User: Which surface of the target, an NAD(P)H-binding protein, does this nanobody cover?
Target: MIVVTGASGKLGHHVINELLKKVPAGQIVAAVRSPEKTADLAALGVQVRQADYTKPETLASAFSGAEKVLLISSNELGQRESNIRQ
Starting nanobody: QVQLVESGGGLVQAGGSLRLSCAASGSISNIYMMGWYRQAPGKERELVAAILLDGTILYADSVKGRFTISRDNAKNTVYLQMNSLKPEDTAVYYCNFFATPRGRSVSDAQNYWGKGTPVTVSS

Modelled complex:
């Protein structure tokens, strides 16, 4: 299972669509601050989890069961792909 | 075991400055976030500042322009420079790392917390 942080932005949507070419949607978790604003990602069959830095317990929950994490910054300009861990 | 050791708190006059430090000891494999939270009496804990793995920095609106977060990745240390302190900044300040211990998988990432360092800003 792959967890994608910062998934609600344009780069995040692009990354998830690229991942869907390679892995089943059920193996992808979109970790976003406001899950209610990402119904389009849920409609693709990916899991959506909250990752809210003001509530640090959500970070641990978002990573639960992850084999790999892809970190995307929340800023679309200057965003960089973060290292996959594992 | 990973342990966080905070320093730099204390009593200061309004308008003054303090520098908080927090170093992680033990074997950490990956640090996804380093941050500072604070809790005033009778209030919920709130985020003050954080640095994400990709270098993105977040500040609470109430401290933006006055506080600066920084890190030294070689020492697994995070800092908080607090300038132009106000009585409203009085709280216990906690450092937080969201990280994976060495030899563990990414699914074992967890929050590590310091014991807290009191900061009192007198008017």
């Amino acid at each position: 299972m792959i967890v994608v942080t910062g998934a609600s932005g344009k780069l995040g949507h692009h990354v998830i669509n690229e991942l869907l070419k390679k892995v089943p949607a059920g193996q992808i978790v979109a970790a976003v601050r406001s899950p209610e604003k990402t119904a389009d990602l849920a409609a693709l069959g990916v899991q959506v989890r909250q990752a809210d830095y003001t509530k640090p317990e959500t970070l641990a929950s978002a990573f639960s069961g992850a084999e790999k994490v892809l970190l995307i910054s929340s800023n679309e300009l200057g965003q960089r792909e973060s290292n996959i861990r594992q | 075991q990973v342990q966080l050791v905070e320093s730099g708190g204390g009593l200061v006059q309004a308008g003054g400055s303090l520098r908080l430090s927090c170093a992680a000891s033990g074997s950490i494999s990956n640090i996804y976030m380093m941050g500072w939270y604070r809790q005033a009496p009778g209030k919920e804990r709130e985020l003050v500042a954080a640095i994400l793995l990709d270098g993105t920095i977040l500040y609470a609106d109430s401290v933006k322009g006055r506080f600066t977060i920084s890190r030294d990745n070689a020492k697994n240390t995070v800092y908080l420079q607090m300038n132009s302190l106000k009585p409203e900044d009085t709280a216990v300040y906690y450092c937080n790392f969201f990280a994976t211990p060495r030899g563990r998988s990414v699914s074992d990432a967890q929050n590590y917390w310091g014991k807290g360092t009191p900061v009192t800003v007198s008017s």

Reply: It covers a largely hydrophobic patch formed by the target's Y53, helix residues P56, L59, A60 and F63, and the following stretch through S73. Numbering runs sequentially along each chain, not by an antibody scheme. All structures and binding changes here come from a prediction model's assessment of each variant, not from measurement.

User: Each step mutates the template, the best binder so far. What does Y32->K/V106->F do?

Reply: Y32 in CDR1 and V106 in CDR3 both rest on the target's F63, and V106 also meets A66, E67 and V69. The pair is predicted to weaken binding. The variant cannot be placed reliably, but added charge or bulk near F63 may be responsible.

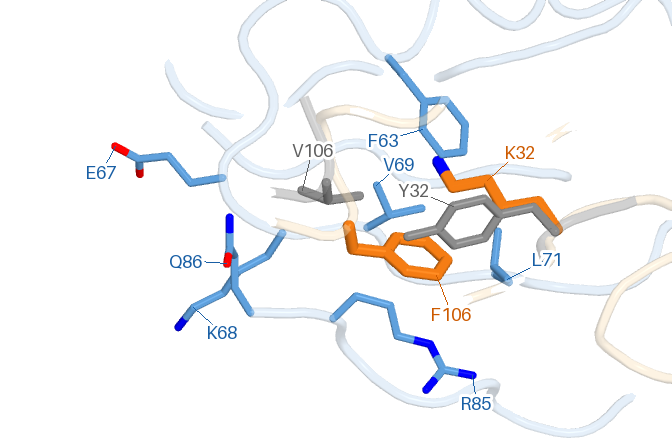
Y32->K/V106->F overlaid on the template's pose near target F63 and V69, with old side chains gray, new ones orange and target residues blue. Only one of the repeated predictions is pictured each time, with dashes for its possible hydrogen bonds; the text goes by what most predictions agree on, which may be fewer bonds.

User: What about M33->Y, in CDR1?

Reply: M33 lies against the target's Y53 and L59. The swap is predicted to be neutral, and the template stays. Tyrosine's contacts are unclear because the pose is uncertain.

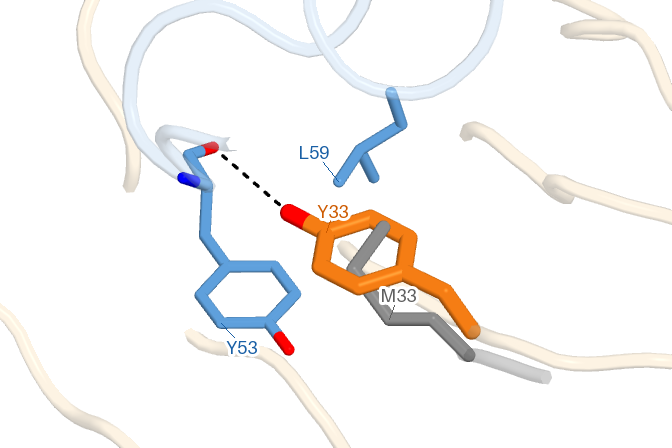
M33->Y beside target Y53 and L59.

User: And F98->Y/N111->L in CDR3?

Reply: F98 covers the target's L59, A60 and F63, while N111 touches P56 and hydrogen-bonds to its backbone. The modelled interaction gets weaker, and no dependable pose emerges. Leucine's side chain cannot make that bond, and tyrosine brings a hydroxyl to a greasy patch, so either could contribute.

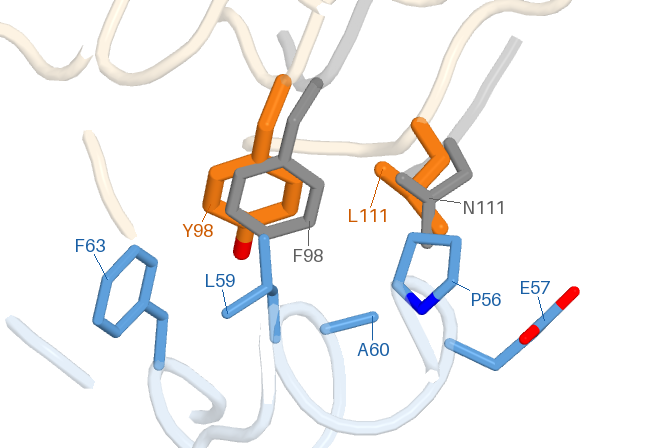
F98->Y/N111->L near target P56, L59, A60 and F63.

User: In CDR2, the binder's L53 contacts the target's L71. How does L53->A fare?

Reply: Predicted affinity decreases. The pose is uncertain, but alanine is probably too short to keep that hydrophobic contact.

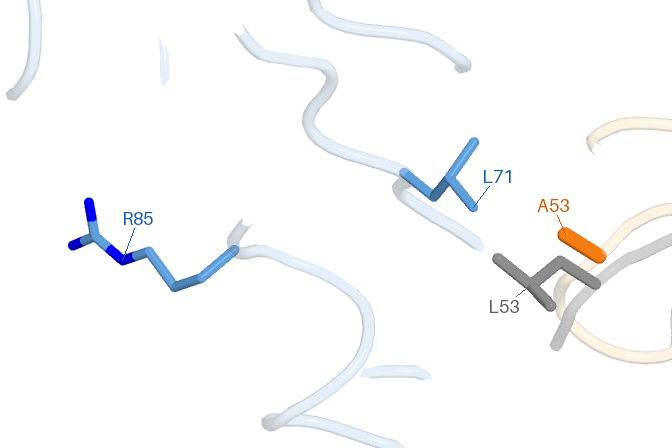
L53->A near target L71 and R85.

User: And L53->T, at the same contact?

Reply: It is expected to hurt, again without a trustworthy pose. Threonine is shorter and more polar than leucine, so both results suggest that the target's L71 prefers a sizeable nonpolar partner.

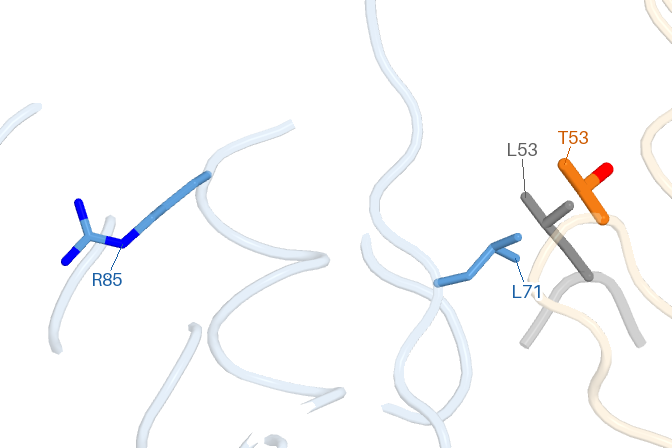
L53->T near target L71 and R85.

User: What does N111->H do to the residue that bonds to the target's P56 backbone?

Reply: It is predicted to be deleterious. No reliable pose shows why, though the bulkier ring may not reproduce asparagine's hydrogen-bond geometry.

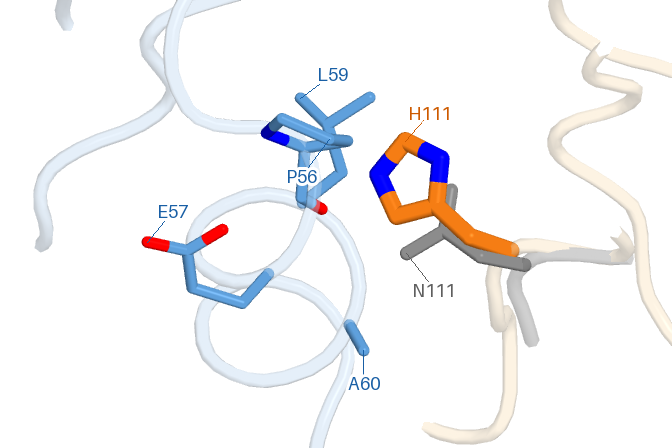
N111->H overlaid on the template's pose near target P56 and E57.

User: How about N30->Y/S107->G?

Reply: N30 in CDR1 has no consistent contact, and S107 in CDR3 sits against the target's G65 and A66. Predicted affinity increases, making this the template. Y30 grazes the target's R85 and Q86, and G107 forms a backbone-to-backbone hydrogen bond with A66, though V106 leaves F63. Glycine may let the loop approach more closely, but the two effects cannot be separated.

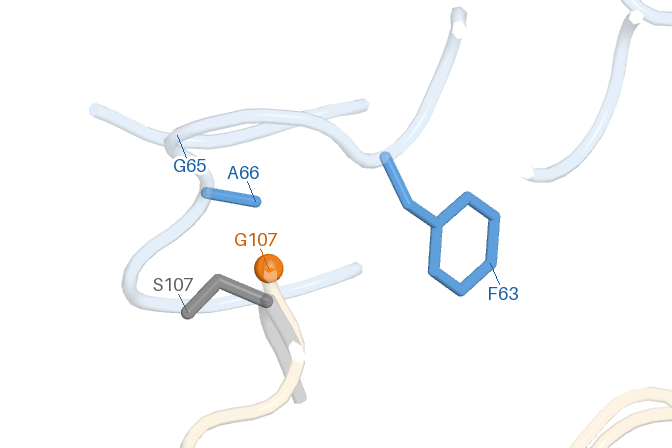
S107->G near target F63, G65 and A66.

User: What happens with G55->L/L58->K in CDR2?

Reply: G55 makes no lasting contact, while L58 leans on the target's Y53. The pair is expected to help and is carried forward. L55 stays off the target and K58 still meets Y53, but the pose shifts. The binder's L53 reaches T5 and V106 regains F63, while L47 leaves T54 and D54 keeps touching S73 without its hydrogen bond. These contacts offer no clear explanation.

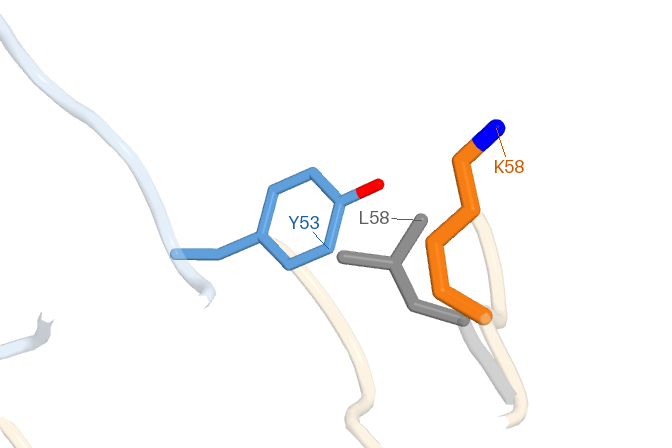
L58->K beside target Y53, with the old binder overlaid on the new pose.

User: In that template, M33 and K58 both touch the target's Y53. What of M33->N/K58->I?

Reply: This is predicted to weaken binding. N33 only brushes Y53 and L59, and I58 hardly reaches Y53. Looser packing around that ring is a plausible cause.

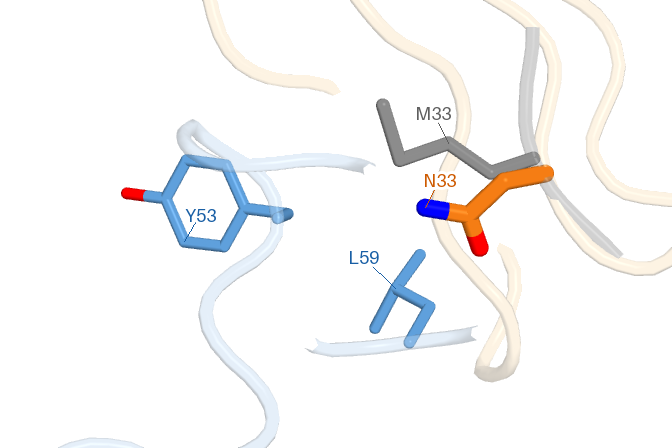
M33->N beside target Y53 and L59.

User: And F98->L/N111->D?

Reply: F98 lies on the target's L59, A60 and F63, and N111 bonds to the P56 backbone. The modelled interaction gets far weaker. L98 keeps the same partners with a smaller side chain. D111 still touches P56, but its hydrogen bond moves to the E57 backbone. Reduced hydrophobic coverage or a negative charge near E57 could each be costly.

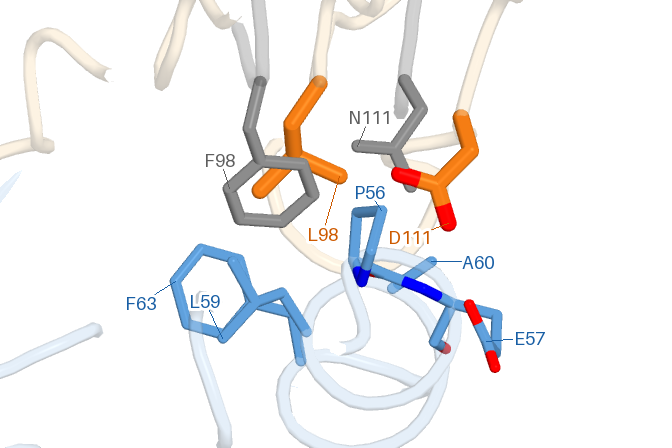
F98->L/N111->D near target P56, E57, L59, A60 and F63.

User: What does Y30->F/L52->D do?

Reply: Y30 now skims the target's L71, N83 and R85, and L52 in CDR2 rests on Y53. The pair is predicted to strengthen binding and becomes the template. F30 settles against R85, and D52 hydrogen-bonds to Y53 while still touching it. The binder's Y32 also bonds to Y53 and packs against it and T5, although the L53–T5, K58–Y53 and V106–F63 contacts go. Polar partners probably suit the target tyrosine's hydroxyl, but neither mutation is tested alone.

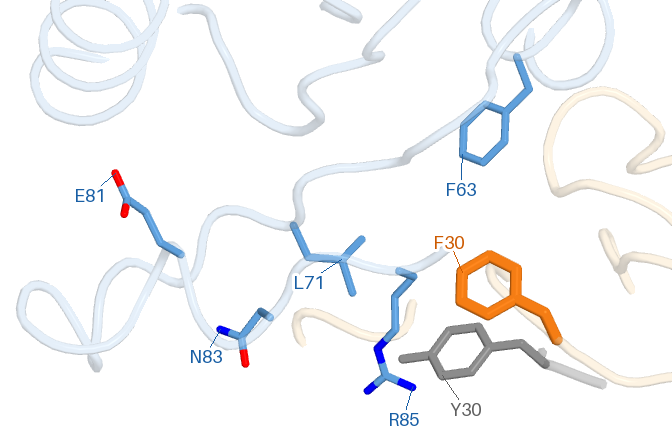
Y30->F near target L71, N83 and R85.

User: How does M33->R/V106->I compare?

Reply: M33 touches the target's Y53 and L59, and V106 touches A66, K68, V69 and Q86. Predicted affinity decreases. R33 keeps methionine's partners and I106 reaches F63 and E67 instead of Q86, but Y32 loses T5 and Y53, including the hydrogen bond. The larger side chains may displace it.

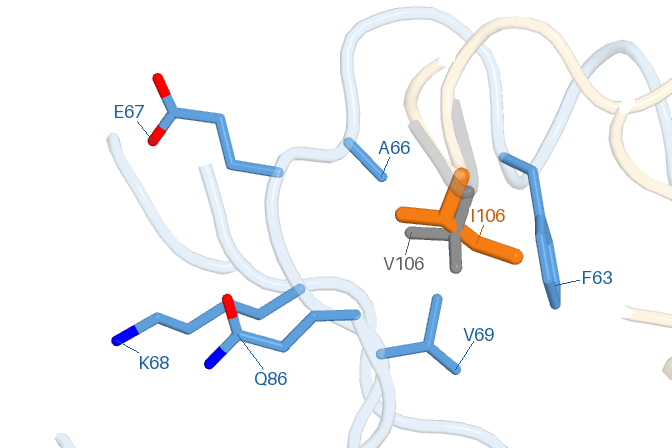
V106->I near target F63, A66, K68 and V69.

User: S105 in CDR3 only grazes the target's A66. What about S105->D?

Reply: It is predicted to be strongly deleterious. D105 has no stable contact, and Y32 again loses T5 and Y53. Serine's slight contact hardly explains so large a drop. Aspartate might reshape the loop or be repelled by the target's E67.

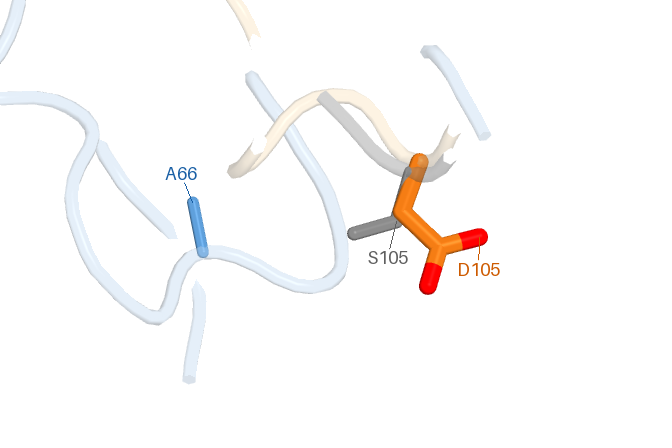
S105->D beside target A66.

User: And V106->P?

Reply: Valine sits among the target's A66, K68, V69 and Q86. The mutation is expected to hurt. Proline touches E67, K68 and V69 but gives up A66 and Q86, and Y32 loses its hold on T5 and Y53. Proline's constrained backbone may distort the loop.

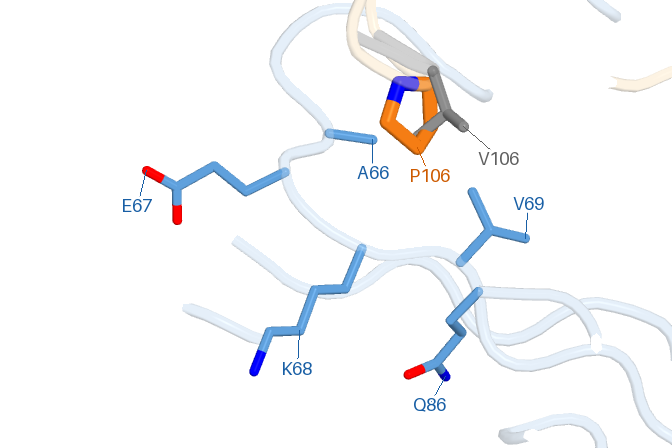
V106->P near target A66, E67, K68, V69 and Q86.

User: What does D54->N do in CDR2?

Reply: D54 at this point touches only the target's L71. The modelled interaction gets stronger, and this becomes the template. N54 packs against L71 and I72 and hydrogen-bonds to T5 and the I72 backbone. An amide can donate hydrogen bonds as well as accept them, and is easier to bury than a carboxylate, which likely explains the gain.

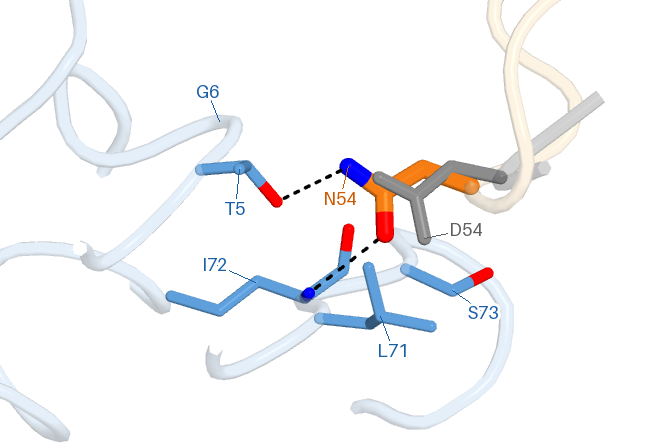
D54->N near target T5, L71, I72 and S73.

User: How about M33->Y/T56->V?

Reply: M33 lies on the target's Y53 and L59, while T56 in CDR2 has no regular contact. The pair is predicted to weaken binding. Y33 keeps both partners and V56 reaches S73, but Y32 loses T5 and Y53. Since M33->Y looks neutral in the starting design, the cause could be V56 or crowding in the newer arrangement around Y53.

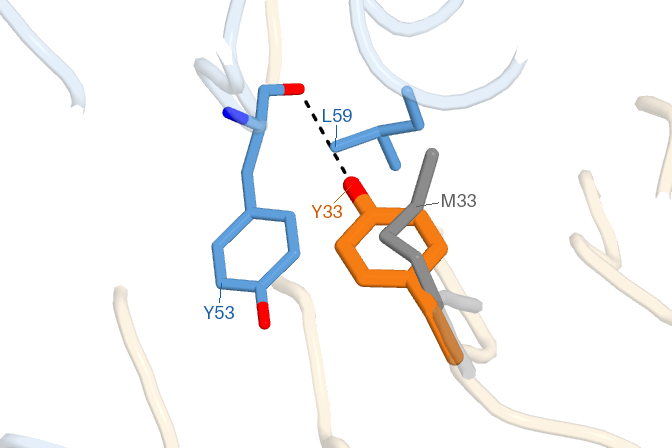
M33->Y beside target Y53 and L59.

User: Which design comes out best overall?

Reply: The template carrying N30->F/L52->D/D54->N/G55->L/L58->K/S107->G. Its predicted binding is far stronger than the starting design's, and its interface is modelled with confidence.
Final nanobody: QVQLVESGGGLVQAGGSLRLSCAASGSISFIYMMGWYRQAPGKERELVAAIDLNLTIKYADSVKGRFTISRDNAKNTVYLQMNSLKPEDTAVYYCNFFATPRGRSVGDAQNYWGKGTPVTVSS

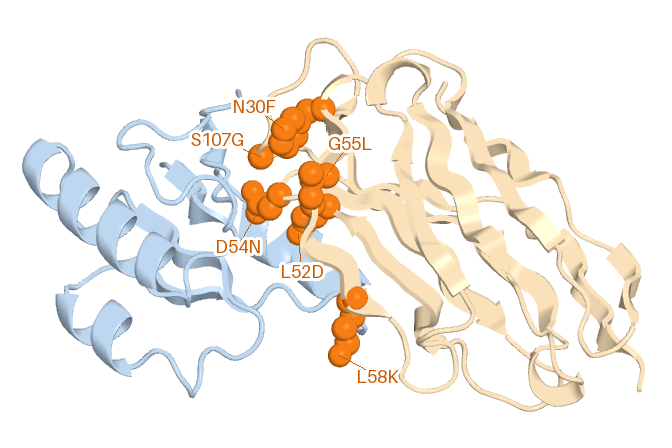
The final complex, with the target pale blue, the binder pale orange and side chains that differ from the start as orange spheres.

User: What does this target want from a binder?

Reply: The predictions favor a hydrophobic core with well-placed hydrogen bonds. The binder's F98 covers the target's L59, A60 and F63, M33 touches Y53 and L59, and L53 supplies a sizeable nonpolar partner for L71. The target's Y53 takes hydrogen bonds from Y32 and D52, and from framework Y37 at its backbone. P56 is held by Y37, W113 and N111.

Around the edges, they favor neutral amides at binder positions 54 and 111, valine at 106 and serine at 105. An aromatic at 30 against R85 and glycine at 107 beside A66 also appear suitable, though both arrive in paired mutations, as do D52, L55 and K58.

They disfavor small replacements at binder position 53, histidine at 111, aspartate at 105, proline at 106, and changing F98 and N111 together. Mutations that pull the binder's Y32 away from the target's T5 and Y53 also seem best avoided, since that loss repeatedly accompanies weaker predicted binding.